Mutations in a minibinder against a Nitrosomonadaceae response regulator receiver domain protein

The starting design was an 84-residue, three-helix minibinder that lay against the C-terminal region of its target, a response regulator receiver domain-containing protein from Nitrosomonadaceae. The target sequence may represent a single domain of that protein. All structures and effects on binding described here are a model's predictions, presumably reasonable but not measured.

Target: MQTVTVAIADTNPGRRTKLEQCLRNGQGIEVLTNVMVNGNHMTLSHQSELHASVAAVEDIIARISRFKPRILFIHLDPSDDANFTLLDALRHRCPETFVVLLTDKSIPEEHILEALANGARGYLSHEADPFYFLKAVRVVDSGEIWATRKMLGKIMDRVLH

Starting design: SKIIKKAKKQYRKHFKAFKENSDDDDDDDDEEWKKLEKAFKKVNKKFLKKLKGIKDKEEYERDLKTLERYWEFFQFFFKNWANQ

Backbone model:
């Protein structure tokens, strides 16, 4: 049985549990719940505790390096620029893990393009139909990017610029 | 290298034409992206041949790797475009 392992990095337990339940309905998907224990994850908007933000990134990197999930869903708040620090660290230090971004807000395309340029393999709204989460797992596991044709075109523009 | 800059410029020209000819209706998108893929294959073949004129071995190998990386990305793009 070929199983795709999935971890979720989201400090909101309701969103995390909802996505976990959705993914567990998928054939061949194993959710690694003990990888992302909520506790020491700092919001990256804590400007007075920059050292704590670095510690949260290191904690996530250590957990992902240990458990090596095939796919990691990460919640990103587009208003928090420090999230790209985590993406960059994952790209360099955990290259075997494919990153899929989640958000609960409309995100400017520019932020999505930057995330994909930094190695993310997909982007979804938390409010997307559960079918699309399951499909995204299959697409990303196959080594493809979960992105629209409009987004693919913008990536090509960046490559050819 | 000048060869790589020229190749990139020709890829940009074809991609710009592809974007201008694409319709929101999707009826012609299958034909347009296939035309783009054919054009990209021709550019890749053309510039792979031009690389053979490079006399410096290290310059040849660097430019070859660059063209190969572009081609790998283009195949990835077309596969994902077609799967939409």
């Amino acid at each position: 049985m070929q199983t795709v392992t999935v971890a979720i990095a989201d400090t909101n337990p309701g969103r995390r549990t909802k996505l976990e339940q959705c993914l567990r309905n998928g054939q061949g998907i194993e959710v690694l719940t003990n990888v992302m224990v909520n506790g020491n994850h700092m919001t990256l908007s804590h400007q007075s505790e920059l050292h704590a933000s670095v510690a949260a990134v290191e904690d996530i990197i250590a957990r992902i390096s240990r458990f090596k999930p095939r796919i990691l869903f990460i919640h990103l708040d587009p208003s928090d620029d420090a999230n790209f620090t985590l993406l960059d660290a994952l790209r360099h230090r955990c290259p075997e893990t494919f990153v899929v971004l989640l958000t609960d807000k409309s995100i400017p395309e520019e932020h999505i393009l930057e995330a994909l340029a930094n190695g993310a393999r997909g982007y979804l709204s938390h409010e997307a139909d559960p079918f699309y989460f399951l499909k995204a797992v299959r697409v990303v596991d196959s080594g493809e990017i979960w992105a629209t044709r409009k987004m693919l075109g913008k990536i090509m523009d960046r490559v050819l610029h | 290298s000048k060869i790589i800059k020229k190749a990139k410029k020709q890829y940009r020209k074809h991609f710009k034409a592809f974007k201008e000819n694409s319709d929101d209706d999707d009826d012609d998108d299958d034909e347009e992206w296939k035309k783009l893929e054919k054009a990209f294959k021709k550019v890749n073949k053309k510039f792979l041949k031009k690389l053979k004129g490079i006399k410096d071995k290290e310059e040849y190998e660097r430019d070859l790797k660059t063209l190969e990386r572009y081609w790998e990305f283009f195949q990835f793009f077309f596969k994902n475009w077609a799967n939409q």

Binder helix 1 covered the target's C-terminal end. Its K8, Y11, R12 and F15 gathered around target L160, and its K19 formed a salt bridge with target D157. Binder F40 in helix 2, with F73, F74 and F77 in helix 3, enclosed target M156. Further along helix 3, F76, K79, N80 and N83 met the target loop at E144 and I145, while W81 and the terminal Q84 reached target R149.

Each candidate was made from the best design so far, the incumbent, and compared with it. Mutations always refer to the binder.

(1) E72→D left predicted affinity essentially unchanged. Neither acid made a lasting contact with the target from this position in helix 3, so shortening the side chain while keeping its charge had little to disturb. Elsewhere, binder D30 paired with target R149 and binder F76 met target R121, without evident benefit. The starting design remained the incumbent.

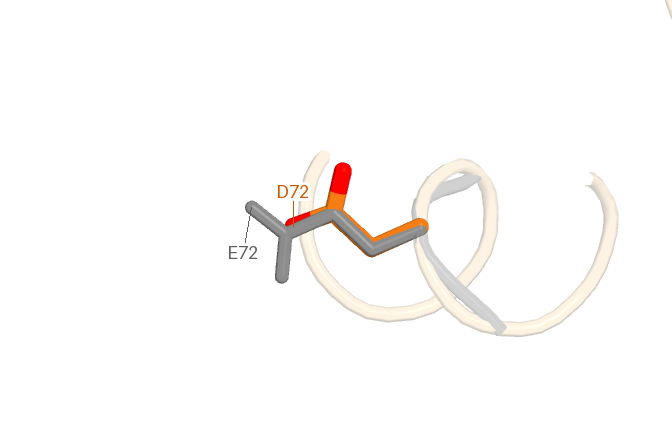
E72→D, with the old binder overlaid on the new pose and no target residue near enough to draw; in the close-ups, old side chains are gray, new ones orange and target residues blue. Throughout, dashed lines are the polar contacts of just the one model drawn; the text counts only contacts that most of the models share.

(2) R12→H + F40→V + K79→I + N80→R came out far behind in the prediction, and the candidate could not be placed reliably on the target. In the incumbent, R12 and N80 had hydrogen-bonded to the backbone of target L160 and I145, respectively, F40 had rested against target M156, and K79 had paired with target E144. Changing hydrogen bonding, nonpolar bulk and charge across all three helices may have removed too much support at once. No single mutation could be blamed, and all were discarded.

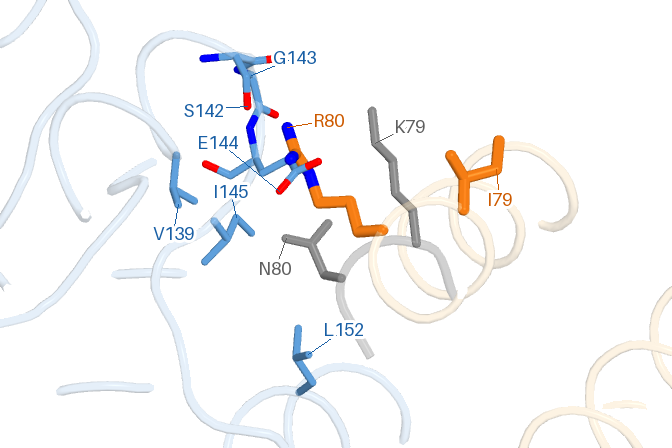
N80→R and K79→I, with the candidate overlaid on the earlier pose, beside target V139, S142, G143, E144, I145 and L152.

(3) G53→K + R69→F + F73→M + N80→S increased predicted affinity. In helix 3, R69 had made no persistent contact, whereas F69 lay against target R91, N118 and G119, a flat ring being well suited to covering backbone and the stems of polar side chains. M73 only grazed the surface around target A117 and V159, where F73 had rested on I155, M156 and V159. S80 kept the hydrogen bond to the target I145 backbone and the contact with L152, and position 53 in helix 2 stayed off the interface. Binder E72 also gained a salt bridge with target R121. The added surface under F69 was a plausible source of the gain, but no candidate isolated it. All four mutations entered the new incumbent.

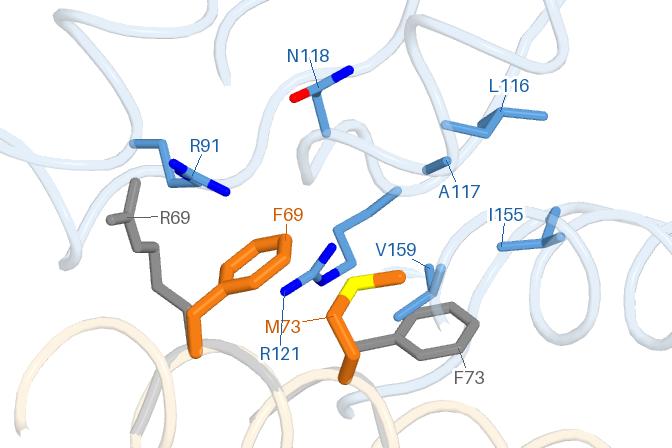
F73→M and R69→F, with the old binder overlaid on the new pose, beside target R91, L116, A117, N118, R121, I155 and V159.

(4) With F76→D, predicted affinity decreased. The helix 3 ring had touched target F98, R121, G143, E144 and I145, and the aspartate kept only a salt bridge with R121. Binder E72 lost its own pairing with that arginine, and binder F69 lost target R91 and N118. A carboxylate is costly to strip of water, and next to nonpolar I145 and acidic E144 the new salt bridge may not have repaid that cost. The mutation was dropped.

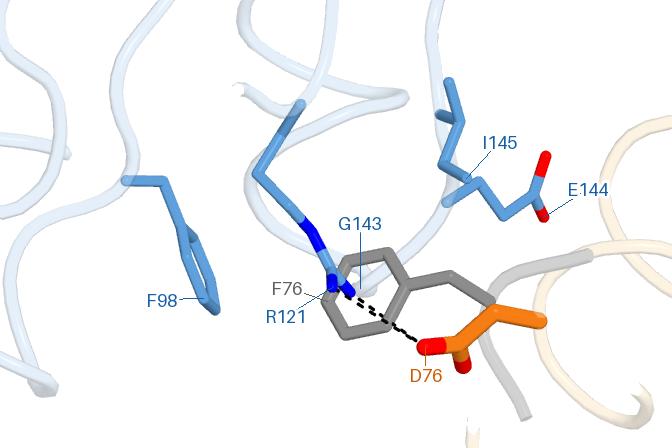
F76→D beside target F98, R121, G143, E144 and I145.

(5) N83→Y put the candidate far behind in the prediction. At the end of helix 3, N83 had hydrogen-bonded to target E144. The tyrosine lay against target V139 and E144 without that bond, and the more distant contacts of binder F69 with target R91 and N118, and of binder E72 with target R121, disappeared. The bulky ring may have shifted the helix as well as removing a well-placed polar group. N83 was retained.

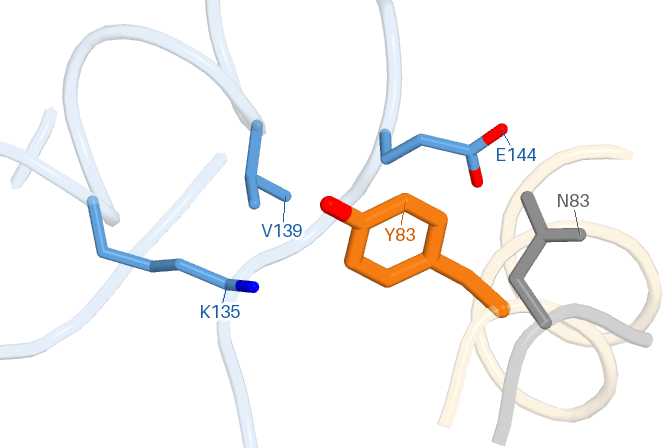
N83→Y beside target K135, V139 and E144.

(6) R12→Y came out about level with the incumbent in the prediction. The helix 1 arginine had hydrogen-bonded to the backbone of target L160, whereas the tyrosine rested against L160 and H161. Binder K8 lost its bond to the target H161 backbone, and binder M73 settled against target A117 and V159. Surface contact apparently could stand in for hydrogen bonding at this end of the target, but offered no advantage, and the incumbent stood.

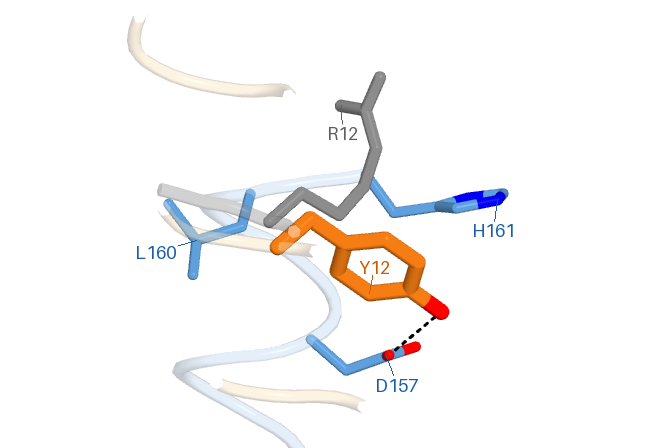
R12→Y beside target D157, L160 and H161.

(7) Predicted affinity increased with T66→E. The helix 3 threonine had not engaged the target, and the longer glutamate just reached target R91. Attraction between the opposite charges may have helped, although no salt bridge was established. Binder M73 gained contact with target A117 and V159, but the same had happened in candidate 6 without benefit, so the contacts explained the gain only weakly. E66 was carried forward in the new incumbent.

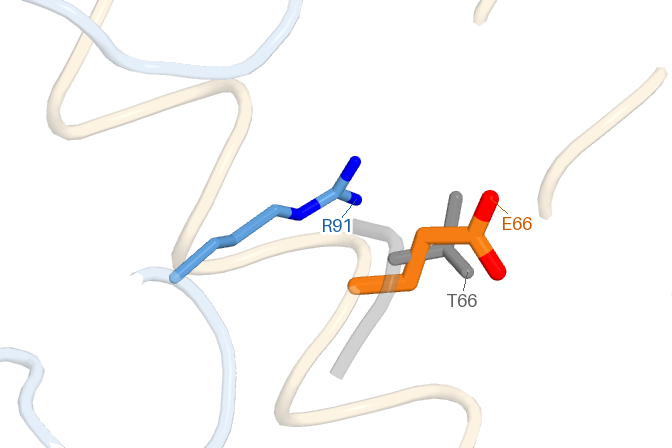
T66→E beside target R91.

(8) R12→H + K19→Q + F77→A + K79→R decreased predicted affinity sharply. H12 touched target L160 and H161 but lacked the arginine's backbone hydrogen bond, and neutral Q19 gave up the salt bridge with target D157. A77 scarcely reached target L152 and M156, which the phenylalanine had covered. R79 stayed against target E144 but lost the bond to the S142 backbone. Binder W33 and F78 made new contact with target M156, evidently without compensating. A gap left by the F77 ring was a plausible cause, though inseparable from the polar losses. None of these mutations was kept.

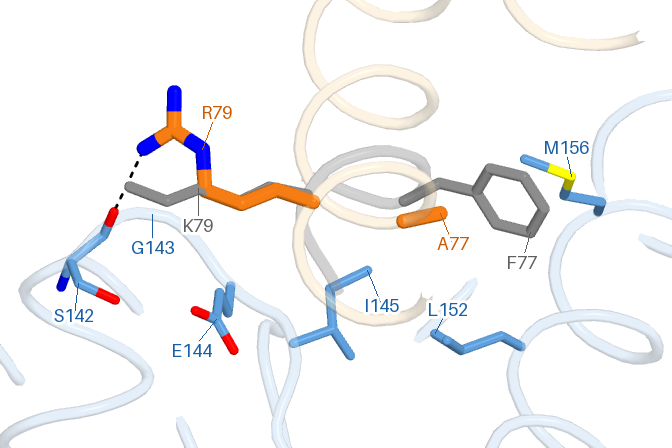
F77→A and K79→R beside target S142, G143, E144, I145, L152 and M156.

(9) The F74→I candidate fell far behind in the prediction. From helix 3, F74 had spanned target M156 and L160, whereas isoleucine reached only M156. Binder M73 also lost target A117, and binder F76 lost target F98 and E144. Hydrophobicity alone thus seemed insufficient: the shorter, branched side chain could not bridge the two residues on successive turns of the target helix. F74 stayed.

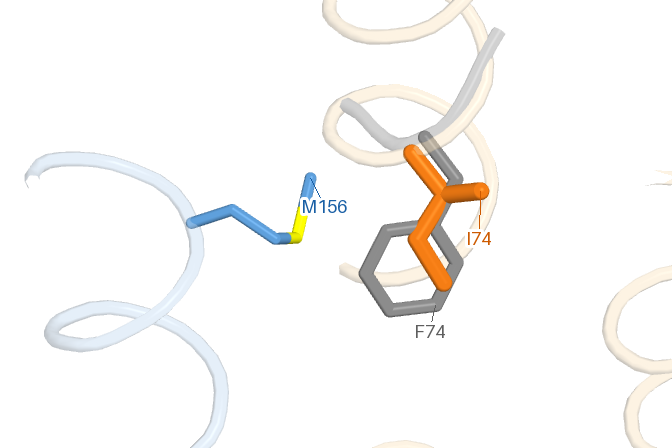
F74→I, with the old binder overlaid on the new pose, beside target M156.

(10) Y70→I lowered predicted affinity. Both side chains touched target V159 from helix 3, but with isoleucine the nearby binder M73 lost target A117. New contacts of binder D29 with target R149 and of binder K79 with target G143 did not make up the difference. The broad ring may have supported its neighbours better, and β-branched residues are less favorable in helices, but the contacts did not settle the cause. The incumbent kept Y70.

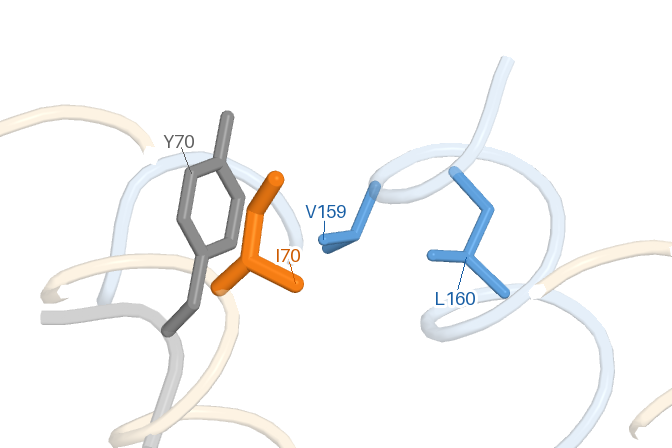
Y70→I beside target V159 and L160.

(11) F77→Y came out behind in the prediction. The ring still met target L152 and M156, although binder W81, a turn further along helix 3, lost its contact with L152. The added hydroxyl made no hydrogen bond to the target and may have been a poor fit, in size and polarity, for this nonpolar patch. The candidate was set aside.

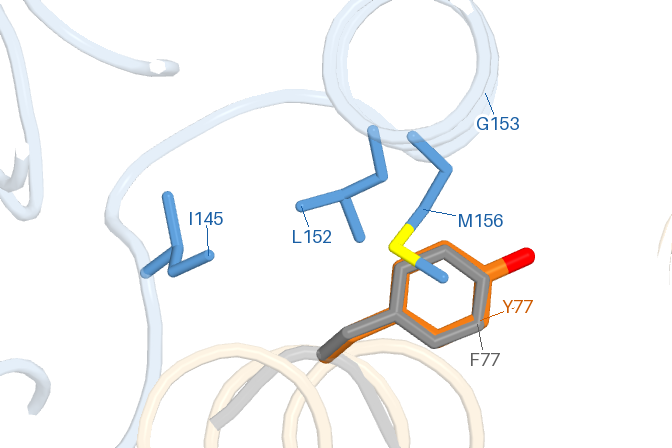
F77→Y beside target I145, L152, G153 and M156.

(12) For S80→Y, the decrease in predicted affinity was large. Serine, like the original asparagine, had hydrogen-bonded to the backbone of target I145. Tyrosine lay against target R149 and L152 instead, and that bond was lost. So were the contacts of binder K79, E72 and F69 with target S142, R121 and G119, respectively. This suggested that helix 3 approached the target loop too closely here to accommodate a large ring. S80 was preserved.

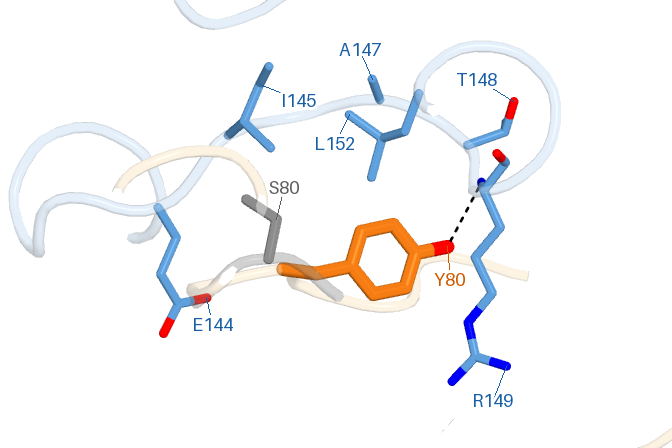
S80→Y beside target E144, I145, A147, T148, R149 and L152.

(13) F76→A moved the candidate ahead in the prediction. Alanine kept contact with target R121 and I145, while giving up the ring's contacts with F98, G143 and E144. The salt bridge between binder E72 and target R121 also disappeared. The gain despite these losses suggested that the ring had been crowded, or that alanine stabilized the helix. Read alongside candidate 4, it implied that the aspartate had suffered from its charge or poor helix propensity more than from its small size. This candidate became the incumbent.

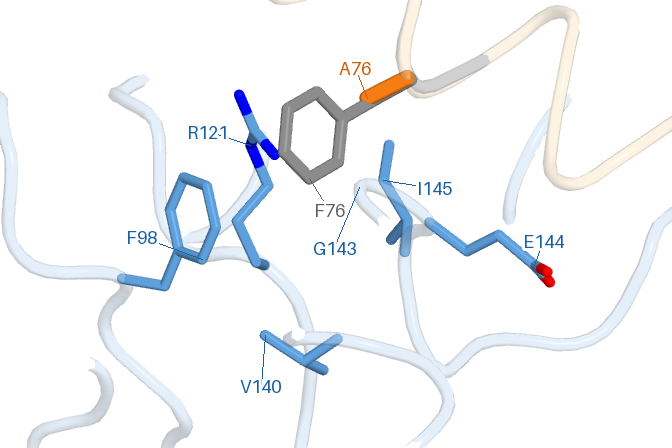
F76→A beside target F98, R121, V140, G143, E144 and I145.

(14) F15→D + K19→G + F40→M + Q84→E brought a steep decrease in predicted affinity, with no dependable binding position. F15 had covered target M156, D157 and L160, and K19 had paired with D157, so the mutations put an acid where it could repel D157 while removing that residue's partner. Glycine also tends to weaken a helix. F40 had touched target M156, and Q84 had hydrogen-bonded to the backbone of target A147 and R149. The individual effects could not be separated, and the set was rejected.

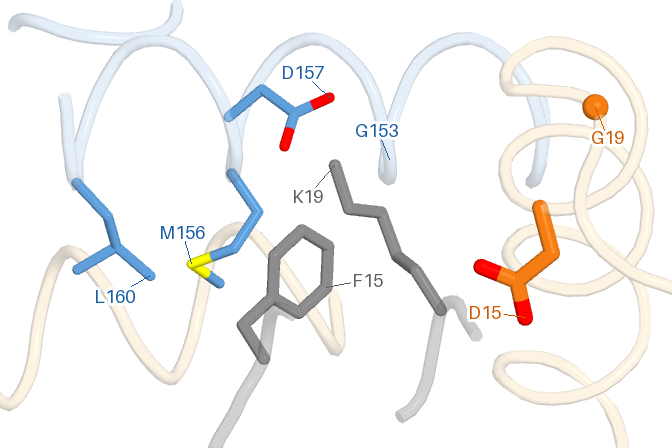
F15→D and K19→G, with the candidate overlaid on the earlier pose, beside target G153, M156, D157 and L160.

(15) K57→P made no appreciable difference to predicted affinity. Position 57 was clear of the target with either residue. Proline usually disrupts helices, but this site lay near the start of helix 3, where it is more readily tolerated. The incumbent was unchanged.

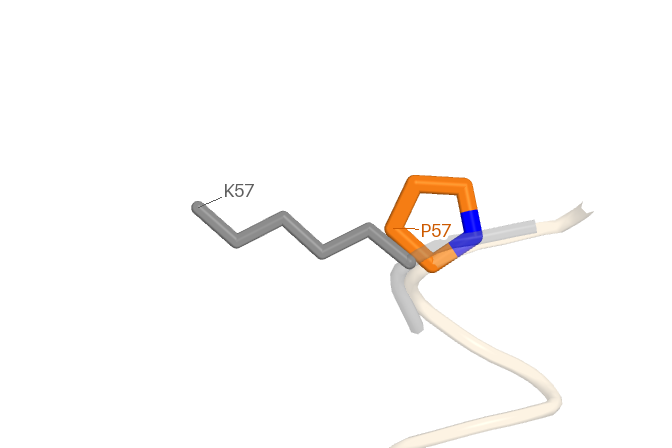
K57→P, with no target residue close enough to be drawn.

(16) E61→A finished roughly even with the incumbent in the prediction. Neither side chain engaged the target from this early part of helix 3, and a new contact between binder F15 and target G153 brought no clear gain. The mutation was not adopted.

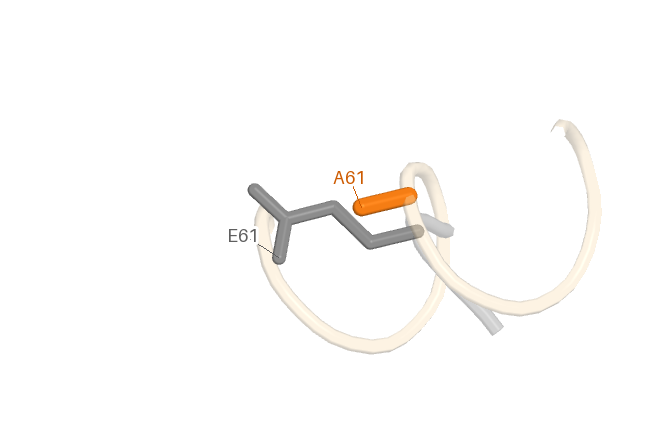
E61→A, with no target residue within drawing range.

(17) F15→L + F77→Y + S80→R + Q84→F came out well behind in the prediction, by a large margin, and its placement on the target was uncertain. F77→Y had already been unfavorable alone. Arginine added bulk where S80 had bonded to the target I145 backbone, echoing candidates 2 and 12. Leucine offered less surface than F15 for target M156 and L160, and phenylalanine lacked the amide with which Q84 could bond to the target backbone. Any of these might have contributed, and none was carried forward.

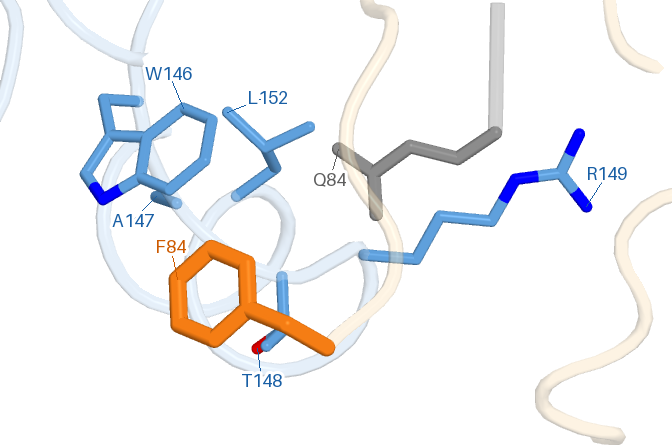
Q84→F, with the candidate overlaid on the earlier pose, beside target W146, A147, T148, R149 and L152.

(18) With E58→K + Y70→I + M73→R + Q84→N, predicted affinity decreased greatly. Position 58 remained away from the target, and I70, already unfavorable alone, now lost target V159. R73 exchanged methionine's contacts with target A117 and V159 for hydrogen bonds to the backbone of L116, G119 and A120, but brought a positive charge close to target R121. The shorter N84 only brushed target A147, R149 and L152, losing the glutamine's backbone bonds. Repulsion and lost contacts probably outweighed the new bonds, though each mutation's share was unknown. The incumbent was retained.

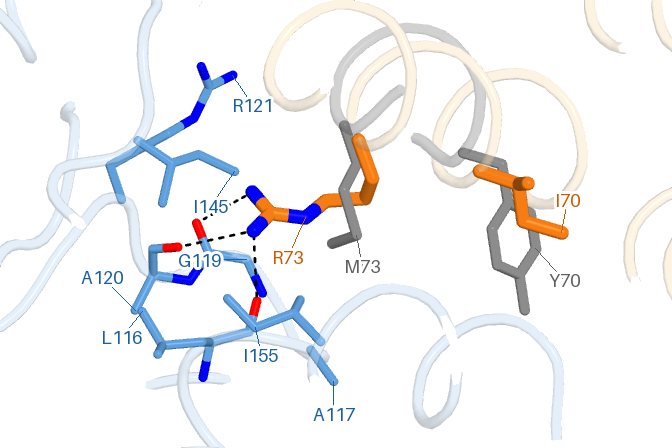
M73→R and Y70→I beside target L116, A117, G119, A120, R121, I145 and I155.

The best design overall was candidate 13, carrying G53→K + T66→E + R69→F + F73→M + F76→A + N80→S. It came out far ahead of the starting design in the prediction, and its interface was modelled with confidence.

Final design: SKIIKKAKKQYRKHFKAFKENSDDDDDDDDEEWKKLEKAFKKVNKKFLKKLKKIKDKEEYERDLKELEFYWEMFQAFFKSWANQ

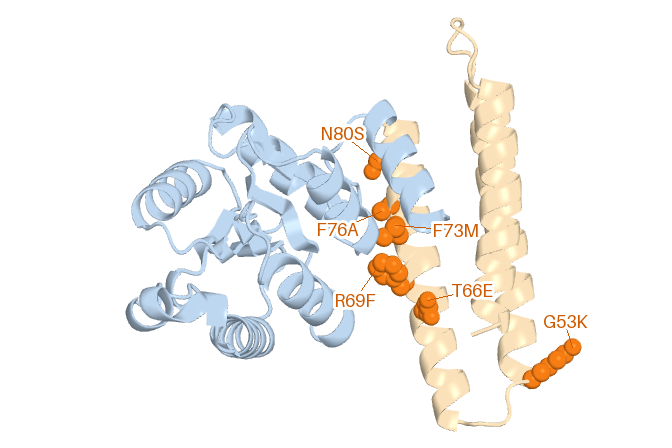
The final complex, with the target in pale blue, the binder in pale orange and side chains that differ from the start as orange spheres.

Overall, the predictions favored nonpolar cover for target L152, M156, V159 and L160. Binder F74 and F77 were each preferred to the replacements tried, as was Y70, with Y11, F15, F40, M73 and W81 completing the surface. Along the target loop from S142 to T148, they favored a small, uncharged residue at binder position 76, a compact hydrogen-bonding one at 80, and asparagine at 83. Binder K19 opposite target D157, K79 near S142 and E144, and Q84 at the A147 and R149 backbone supplied further polar contacts, although none was tested alone. Near target R91, glutamate at 66 was favored, and an aromatic ring at 69 belonged to a favorable combination. Positions 12, 57, 61 and 72 tolerated the single mutations tried. The predictions argued against bulky rings at 80 and 83, an acid at 76, an added hydroxyl at 77 and isoleucine at 70 or 74, and, less certainly, against like charges beside target R121 or D157.